The target is the small ribosomal subunit protein bS6 from Bacillota, with the sequence: MAKVNAKYEAMVVFSLAKGEDAVKELIEKFKAQIEENATLESVDESWGKRKLAYPINDELDGYYVIYTFESTPAYPAEFTRKVNITDGVLRSLVTVK

The starting binder is a nanobody (VHH), with the sequence: QVQLVESGGGLVQAGGSLRLACIASGRTDIIYTMAWFRQAPGKEREFVAAINWSGDRTYYGESVKGRFTISRDNAKNTVYLQMNRLKPEDTAVYFCAAGRVVYFDDLPPEFLDFWGQGTQVTVSS

Computed backbone of the complex, before any changes:
């Protein structure tokens, strides 16, 4: 994979265990990080709170956010690293568009 | 379009080994992750193993960790699954799958765009 800008879609599922205000803070945290390191195209919250197809960390629900951005291949790796060490994230997945 | 063809399935005694192969052809430039899933009769597809395109990251399901090894040969667009110390509960149809996912902590099957037809593995006691 060469160093070529591409469009990425990152789905992040946030835990609702600490309430909706905690989720909103995390959504904005990652939005700001993407804006500093990539070209943010959208933040889609329309999926919202949904039942998980299967439990994650014994939680049955999560709050879904889809970030779409353009960056070099180096940034999705960094994004994933930061998401994976953040309390309040249940799942993350990045695809190339 | 991407085509995936599995091979290497068959009948083997418990404790034995098999090596599965999955050959990808077509638009392989759009594949970032290849994976193996399996499905026993009456059960949902179960994640077995995955490997990214560069081969430096591998993932294993808990029921196979330590016994199965996923590897790849990029020159042949082929992914292998070495299955050792096979048990009767490993009996299933094994499917190769591929897609555009680059990073994940969990790989649900709906995020894989391309699937092979499957190869039967039967482990006798």
């Amino acid at each position: 994979m060469a160093k070529v800008n591409a469009k990425y879609e990152a789905m992040v599922v946030f835990s609702l265990a600490k309430g909706e205000d905690a989720v909103k803070e995390l959504i904005e945290k990652f939005k700001a990080q993407i804006e500093e390191n990539a070209t943010l195209e959208s933040v889609d919250e329309s999926w919202g709170k949904r039942k998980l197809a299967y439990p994650i960390n014994d939680e049955l629900d999560g709050y879904y956010v889809i970030y779409t951005f353009e960056s070099t291949p180096a940034y999705p790796a960094e994004f994933t690293r930061k998401v994976n060490i953040t309390d309040g994230v249940l799942r993350s997945l990045v695809t190339v568009k | 379009q991407v085509q995936l063809v599995e091979s290497g399935g068959g009948l083997v005694q418990a404790g034995g080994s098999l090596r599965l192969a999955c050959i990808a052809s077509g638009r392989t430039d759009i594949i970032y992750t290849m994976a193996w899933f399996r499905q026993a009769p009456g059960k949902e597809r179960e994640f077995v193993a995955a490997i990214n395109w560069s081969g430096d990251r591998t993932y294993y399901g808990e029921s196979v960790k330590g016994r199965f090894t996923i590897s790849r040969d990029n020159a042949k667009n082929t992914v292998y699954l070495q299955m050792n110390r096979l048990k009767p509960e490993d009996t299933a149809v094994y499917f190769c799958a591929a897609g555009r996912v680059v990073y994940f902590d969990d790989l649900p099957p709906e995020f894989l765009d391309f699937w092979g037809q499957g190869t039967q593995v039967t482990v006798s006691s």

The site combines a helical patch of the target (Pro76, Ala77, Thr80, Asn84), a sheet surface (Glu9, Met11, Val13, Ile66 and Leu90 through Val96) and the loop residues Tyr54 and Lys97. Numbering is sequential along each chain and follows no antibody scheme. Every structure, and every gain, loss or tie reported here, is computed rather than measured. The starting nanobody cannot be placed on the target with confidence. It serves as the initial baseline, the best design so far, on which each round builds and against which it is compared.

Round 1 introduces Asp105Asn in the binder's CDR3, and predicted binding is much stronger. The nanobody now adopts a defined pose, in which Asn105 rests against target Arg91 and hydrogen-bonds to the backbone of target Ser92 through both its main chain and its side chain. An amide can donate a hydrogen bond where a charged carboxylate cannot, and it costs less to bury, which may explain the difference. Asn105 enters the baseline.

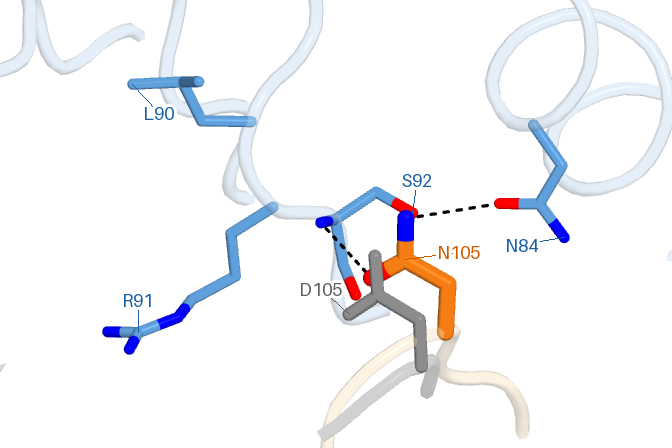
Asp105Asn near target Asn84, Leu90, Arg91 and Ser92, with the old side chain in gray, the new one in orange and target residues in blue. Here and below, any dashes link polar atoms that lie close in one sampled model; only those that persist from model to model count as bonds in the text.

In round 2, Asn105His weakens predicted binding. Histidine keeps the main-chain bond to target Ser92 but loses the side-chain bond, and it lies against target Asn84 instead of Arg91. The ring is polar, but it probably cannot present a donor where the smaller amide does. Asn105 stays.

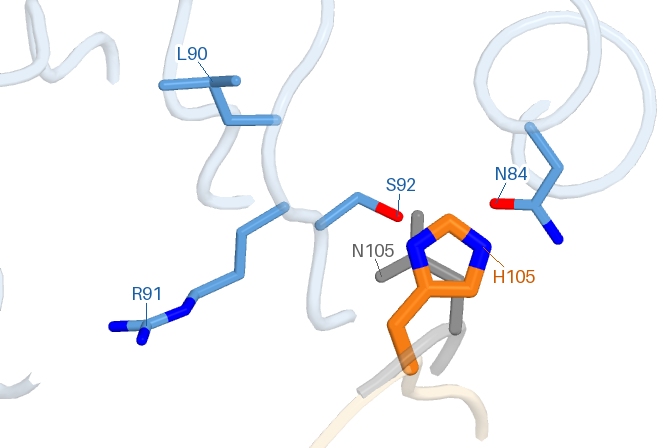
Asn105His beside target Asn84, Leu90, Arg91 and Ser92.

Round 3, Pro108Asp, leaves predicted binding essentially unchanged. Proline only grazes target Arg91 and Leu93, whereas aspartate sits against Arg91 and forms a salt bridge with it. The cost of desolvating the charges, or of losing proline's rigidity, may cancel the benefit of the ion pair. The substitution is not carried forward.

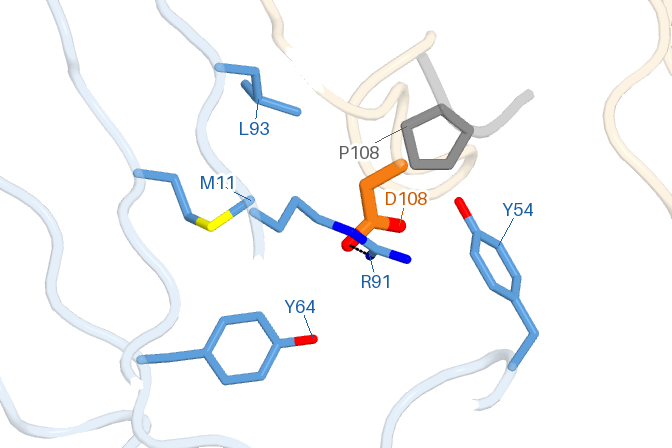
Pro108Asp with target Met11, Tyr54, Tyr64, Arg91 and Leu93.

With Phe104Leu in round 4, predicted binding is much weaker. The baseline phenylalanine packs against target Leu93, while the leucine variant has no reliable pose. Both side chains are hydrophobic, so the size or flat shape of the ring appears to matter. Phe104 is retained.

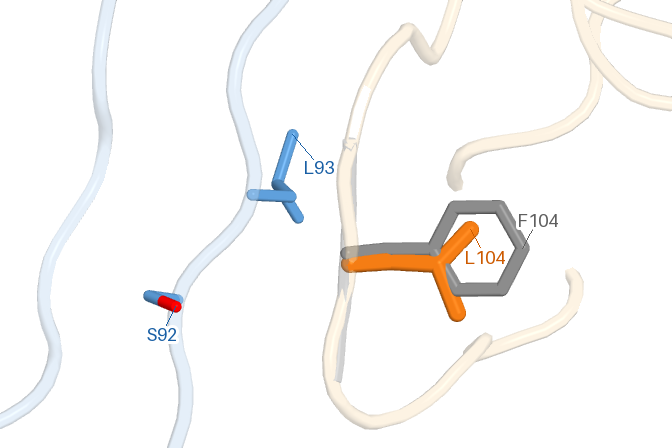
Phe104Leu next to target Ser92 and Leu93.

Round 5 combines Tyr103Phe + Asn105Thr and gives weaker predicted binding. Like tyrosine, Phe103 contacts target Pro76, Ala77, Thr80 and Val94 and forms a main-chain bond to Val94. Thr105 preserves the hydrogen bonding to target Ser92 but no longer packs against Arg91. That lost contact or the missing tyrosine hydroxyl could be responsible, and the pair does not separate them. Neither substitution is kept.

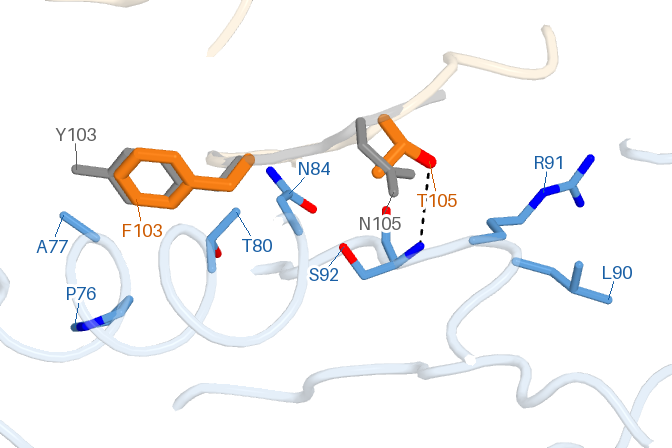
Tyr103Phe + Asn105Thr with target Pro76, Ala77, Thr80, Asn84, Leu90, Arg91 and Ser92.

Round 6 tests Asp106Phe, for which predicted binding is stronger. Aspartate has a hydrogen bond to target Tyr54 and a salt bridge to target Arg91. Phenylalanine gives up both, keeps the packing against Arg91 and extends to target Met11, Ser92 and Leu93. Covering this largely nonpolar patch seems to be worth more than the polar interactions it replaces. Phe106 joins Asn105 in the baseline.

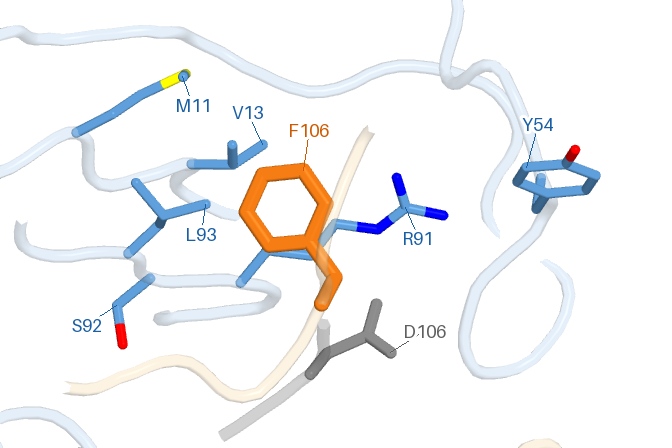
Asp106Phe among target Met11, Val13, Tyr54, Arg91, Ser92 and Leu93.

Tyr103Val, in round 7, makes predicted binding weaker. Valine touches the same target residues, Pro76, Ala77, Thr80 and Val94, and keeps the main-chain bond to Val94. Elsewhere, binder Val102 gains contact with target Tyr8, and binder Asn105 packs against and hydrogen-bonds to target Asn84. These contacts do not account for the decline, although a small branched side chain may cover the helical patch less well than a ring. Tyr103 remains.

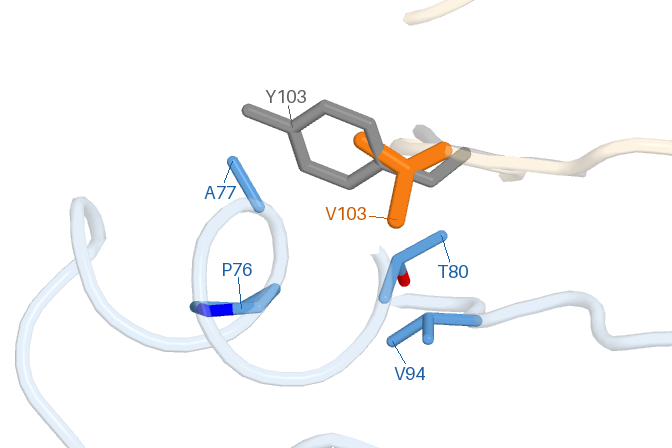
Tyr103Val against target Pro76, Ala77, Thr80 and Val94.

Round 8 makes the substitution Phe104Tyr, and predicted binding weakens. Either ring lies against target Leu93, so the contacts offer no explanation. One possibility is that the added hydroxyl is poorly accommodated, which together with the leucine result would indicate a preference for a purely nonpolar ring. The baseline keeps Phe104.

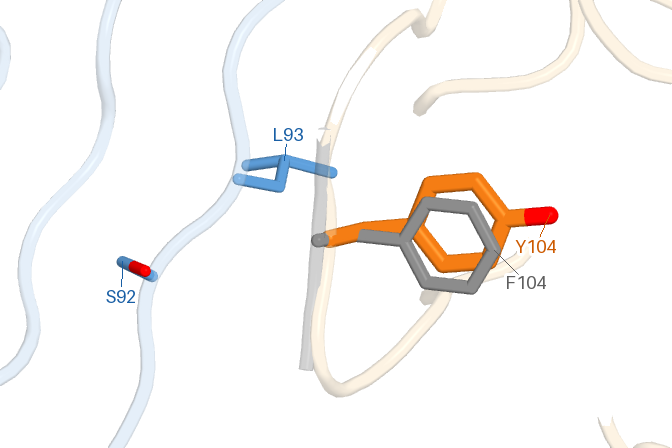
Phe104Tyr alongside target Ser92 and Leu93.

In round 9, Tyr103Leu leads to much weaker predicted binding. Leucine retains the contacts with target Pro76, Ala77, Thr80 and Val94, including the main-chain bond, and binder Asn105 gains a hydrogen bond to target Asn84. Again the contacts do not explain the loss. Leucine fares worse than the smaller valine, so shape is a likelier factor than volume alone. The substitution is discarded.

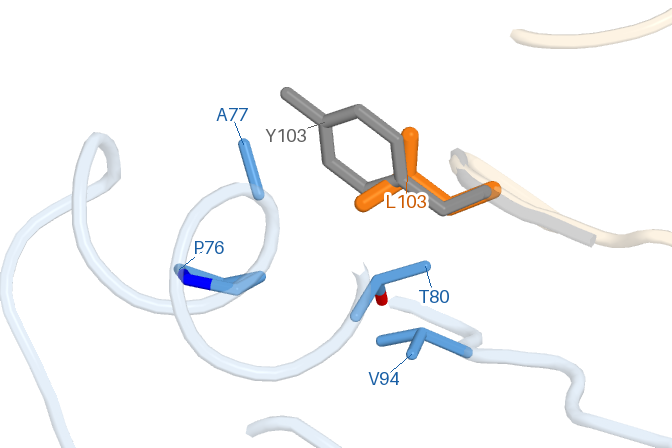
Tyr103Leu facing target Pro76, Ala77, Thr80 and Val94.

Round 10 introduces Leu107Phe, and predicted binding is far weaker. Leu107 only brushes target Leu93, yet the phenylalanine variant cannot be positioned with confidence. So slight a contact is unlikely to be the cause. The leucine may instead support the shape of CDR3, in a space that does not suit a ring. Leu107 is kept.

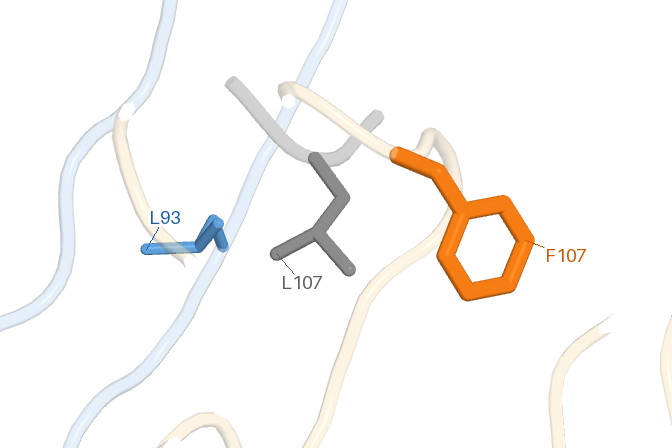
Leu107Phe near target Leu93.

For Pro108Phe + Phe111Tyr in round 11, predicted binding is stronger. Where proline just reaches target Leu93, Phe108 packs against Met11, Arg91 and Leu93. Tyr111 keeps the earlier contacts with target Met11 and Leu93 and adds Thr95. Neighboring binder residues adjust: Phe106 leaves target Met11 and Ser92 and gains Tyr54, while Tyr103 stops packing against target Val94 but keeps its main-chain bond. Broader aromatic coverage of the sheet is a plausible reason for the gain, though this round cannot credit either substitution alone. Both enter the baseline.

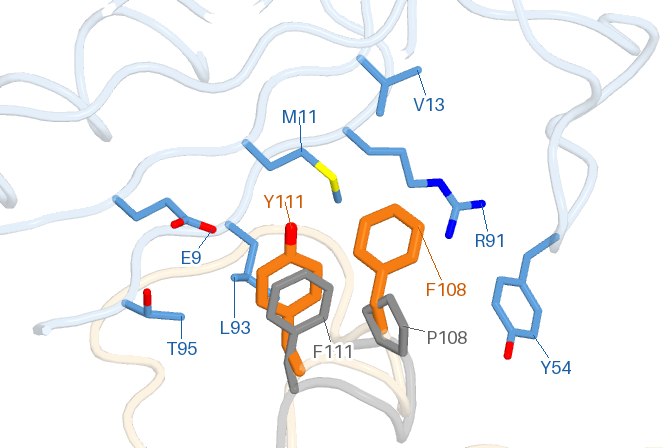
Pro108Phe + Phe111Tyr over target Glu9, Met11, Val13, Tyr54, Arg91, Leu93 and Thr95.

Round 12, Pro109Ala, results in weaker predicted binding. Proline lies against target Tyr54, whereas alanine makes no lasting contact with the target. Binder Tyr103 recovers its packing against target Val94, but this does not compensate. Proline rings pair well with aromatic faces and also restrain the backbone, and either role could matter here. Pro109 stays.

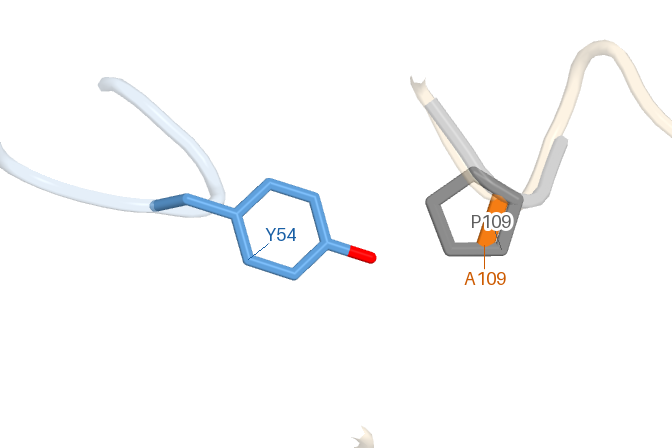
Pro109Ala beside target Tyr54.

Asn105Ile in round 13 leaves predicted binding much weaker. The variant has no dependable pose, in contrast to the defined seat of Asn105 against target Arg91 and Ser92. Isoleucine is branched and cannot offer a side-chain hydrogen bond. Taken with the aspartate and histidine results, this suggests that the position needs a compact, neutral donor, since removing the charge is not enough. Asn105 is retained.

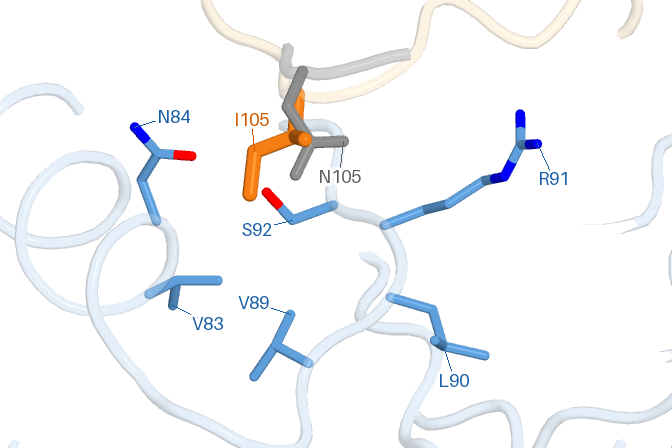
Asn105Ile with target Val83, Asn84, Val89, Leu90, Arg91 and Ser92.

Round 14 pairs Tyr32Asn + Phe108Ala, in CDR1 and CDR3 respectively, and predicted binding is weaker. Tyr32 packs against target Val96, which asparagine scarcely reaches. Ala108 contacts target Tyr54 but loses Met11, Arg91 and Leu93. Binder Tyr111 also loses target Thr95, while binder Tyr103 regains packing with Val94. Each substitution removes a ring from a hydrophobic contact, so either or both may contribute. The baseline is unchanged.

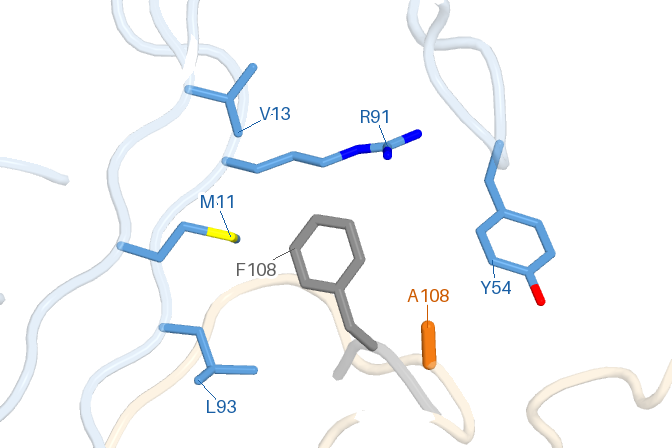
Phe108Ala with target Met11, Val13, Tyr54, Arg91 and Leu93.

Round 15 applies Phe104Leu to the current baseline, and predicted binding is much weaker. As in round 4, replacing the ring that rests on target Leu93 leaves no credible pose. The aromatic residues since added at binder positions 106, 108 and 111 evidently cannot make up for it, even though Phe108 and Tyr111 also touch Leu93. Phe104 remains.

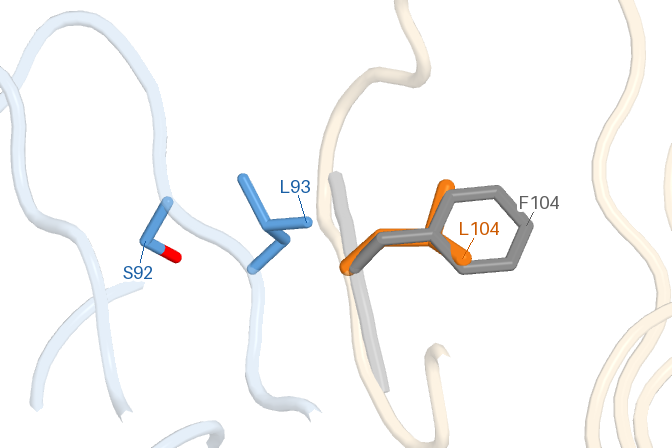
Phe104Leu at target Ser92 and Leu93.

In round 16, Tyr103Leu + Glu110Ile weakens predicted binding sharply. In the baseline, Tyr103 lies on target Pro76, Ala77 and Thr80 and bonds to the Val94 backbone, while Glu110 hydrogen-bonds to target Tyr54. The variant has no trustworthy pose from which to read new contacts. Tyr103Leu alone produces a large loss in round 9 and could suffice here, so the effect of removing the glutamate is unresolved. Neither substitution is adopted.

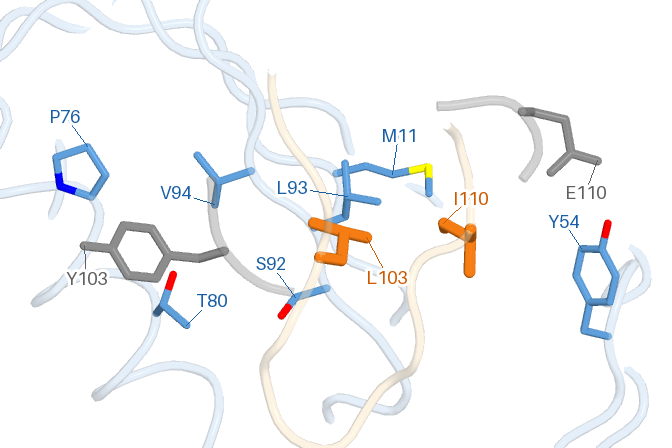
Tyr103Leu + Glu110Ile, laid onto the baseline pose, with target Met11, Tyr54, Pro76, Thr80, Ser92, Leu93 and Val94.

Round 17 tests Phe108Thr, which gives weaker predicted binding. Threonine loses the packing against target Met11, Arg91 and Leu93 and only skims Tyr54. As in round 14, binder Tyr111 loses target Thr95 and binder Tyr103 regains Val94. This single substitution supports a contribution from the Phe108 ring itself, which probably covers the sheet and may also help position Tyr111. Phe108 is kept.

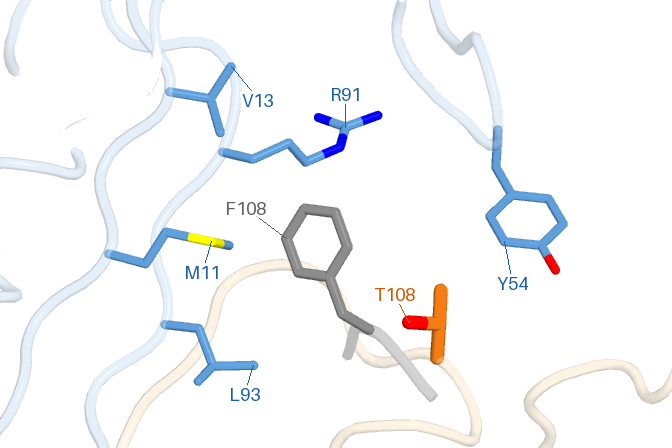
Phe108Thr with target Met11, Val13, Tyr54, Arg91 and Leu93.

The best design overall is the baseline set in round 11, carrying Asp105Asn + Asp106Phe + Pro108Phe + Phe111Tyr. Its predicted binding is much stronger than that of the starting nanobody, and its modelled interface is of moderate confidence.

Its sequence is: QVQLVESGGGLVQAGGSLRLACIASGRTDIIYTMAWFRQAPGKEREFVAAINWSGDRTYYGESVKGRFTISRDNAKNTVYLQMNRLKPEDTAVYFCAAGRVVYFNFLFPEYLDFWGQGTQVTVSS

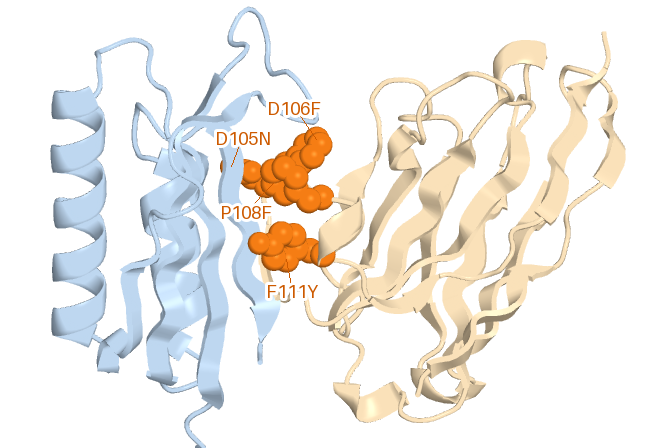
The whole final complex, with the target in pale blue, the binder in pale orange and the side chains that differ from the start as orange spheres.

The predictions favor a binder whose CDR3 pairs with the target strand from Ser92 to Val96. Binder Arg100 forms a main-chain bond with target Val96, Val102 and Tyr103 with Val94, and Asn105 with Ser92. Around this pairing, binder Val101 covers target Leu93 and Thr95, and Tyr32 of CDR1 covers Val96. The favored side chains are tyrosine at 103 against the helix, phenylalanine at 104 on Leu93, and asparagine at 105 to donate a bond to the Ser92 backbone. Aromatic rings at 106, 108 and 111 cover the surface formed by target Met11, Tyr54, Arg91, Leu93 and Thr95, although Tyr111 is never tested alone. Pro109 is preferred against Tyr54, with Glu110 hydrogen-bonding beside it.

The same predictions argue against valine or leucine at binder position 103, leucine or tyrosine at 104, and aspartate, histidine or isoleucine at 105. They also disfavor phenylalanine at 107, a small side chain in place of Phe108, and alanine at 109. Salt bridges to target Arg91 bring no predicted advantage at 106 or 108, where the models favor nonpolar packing.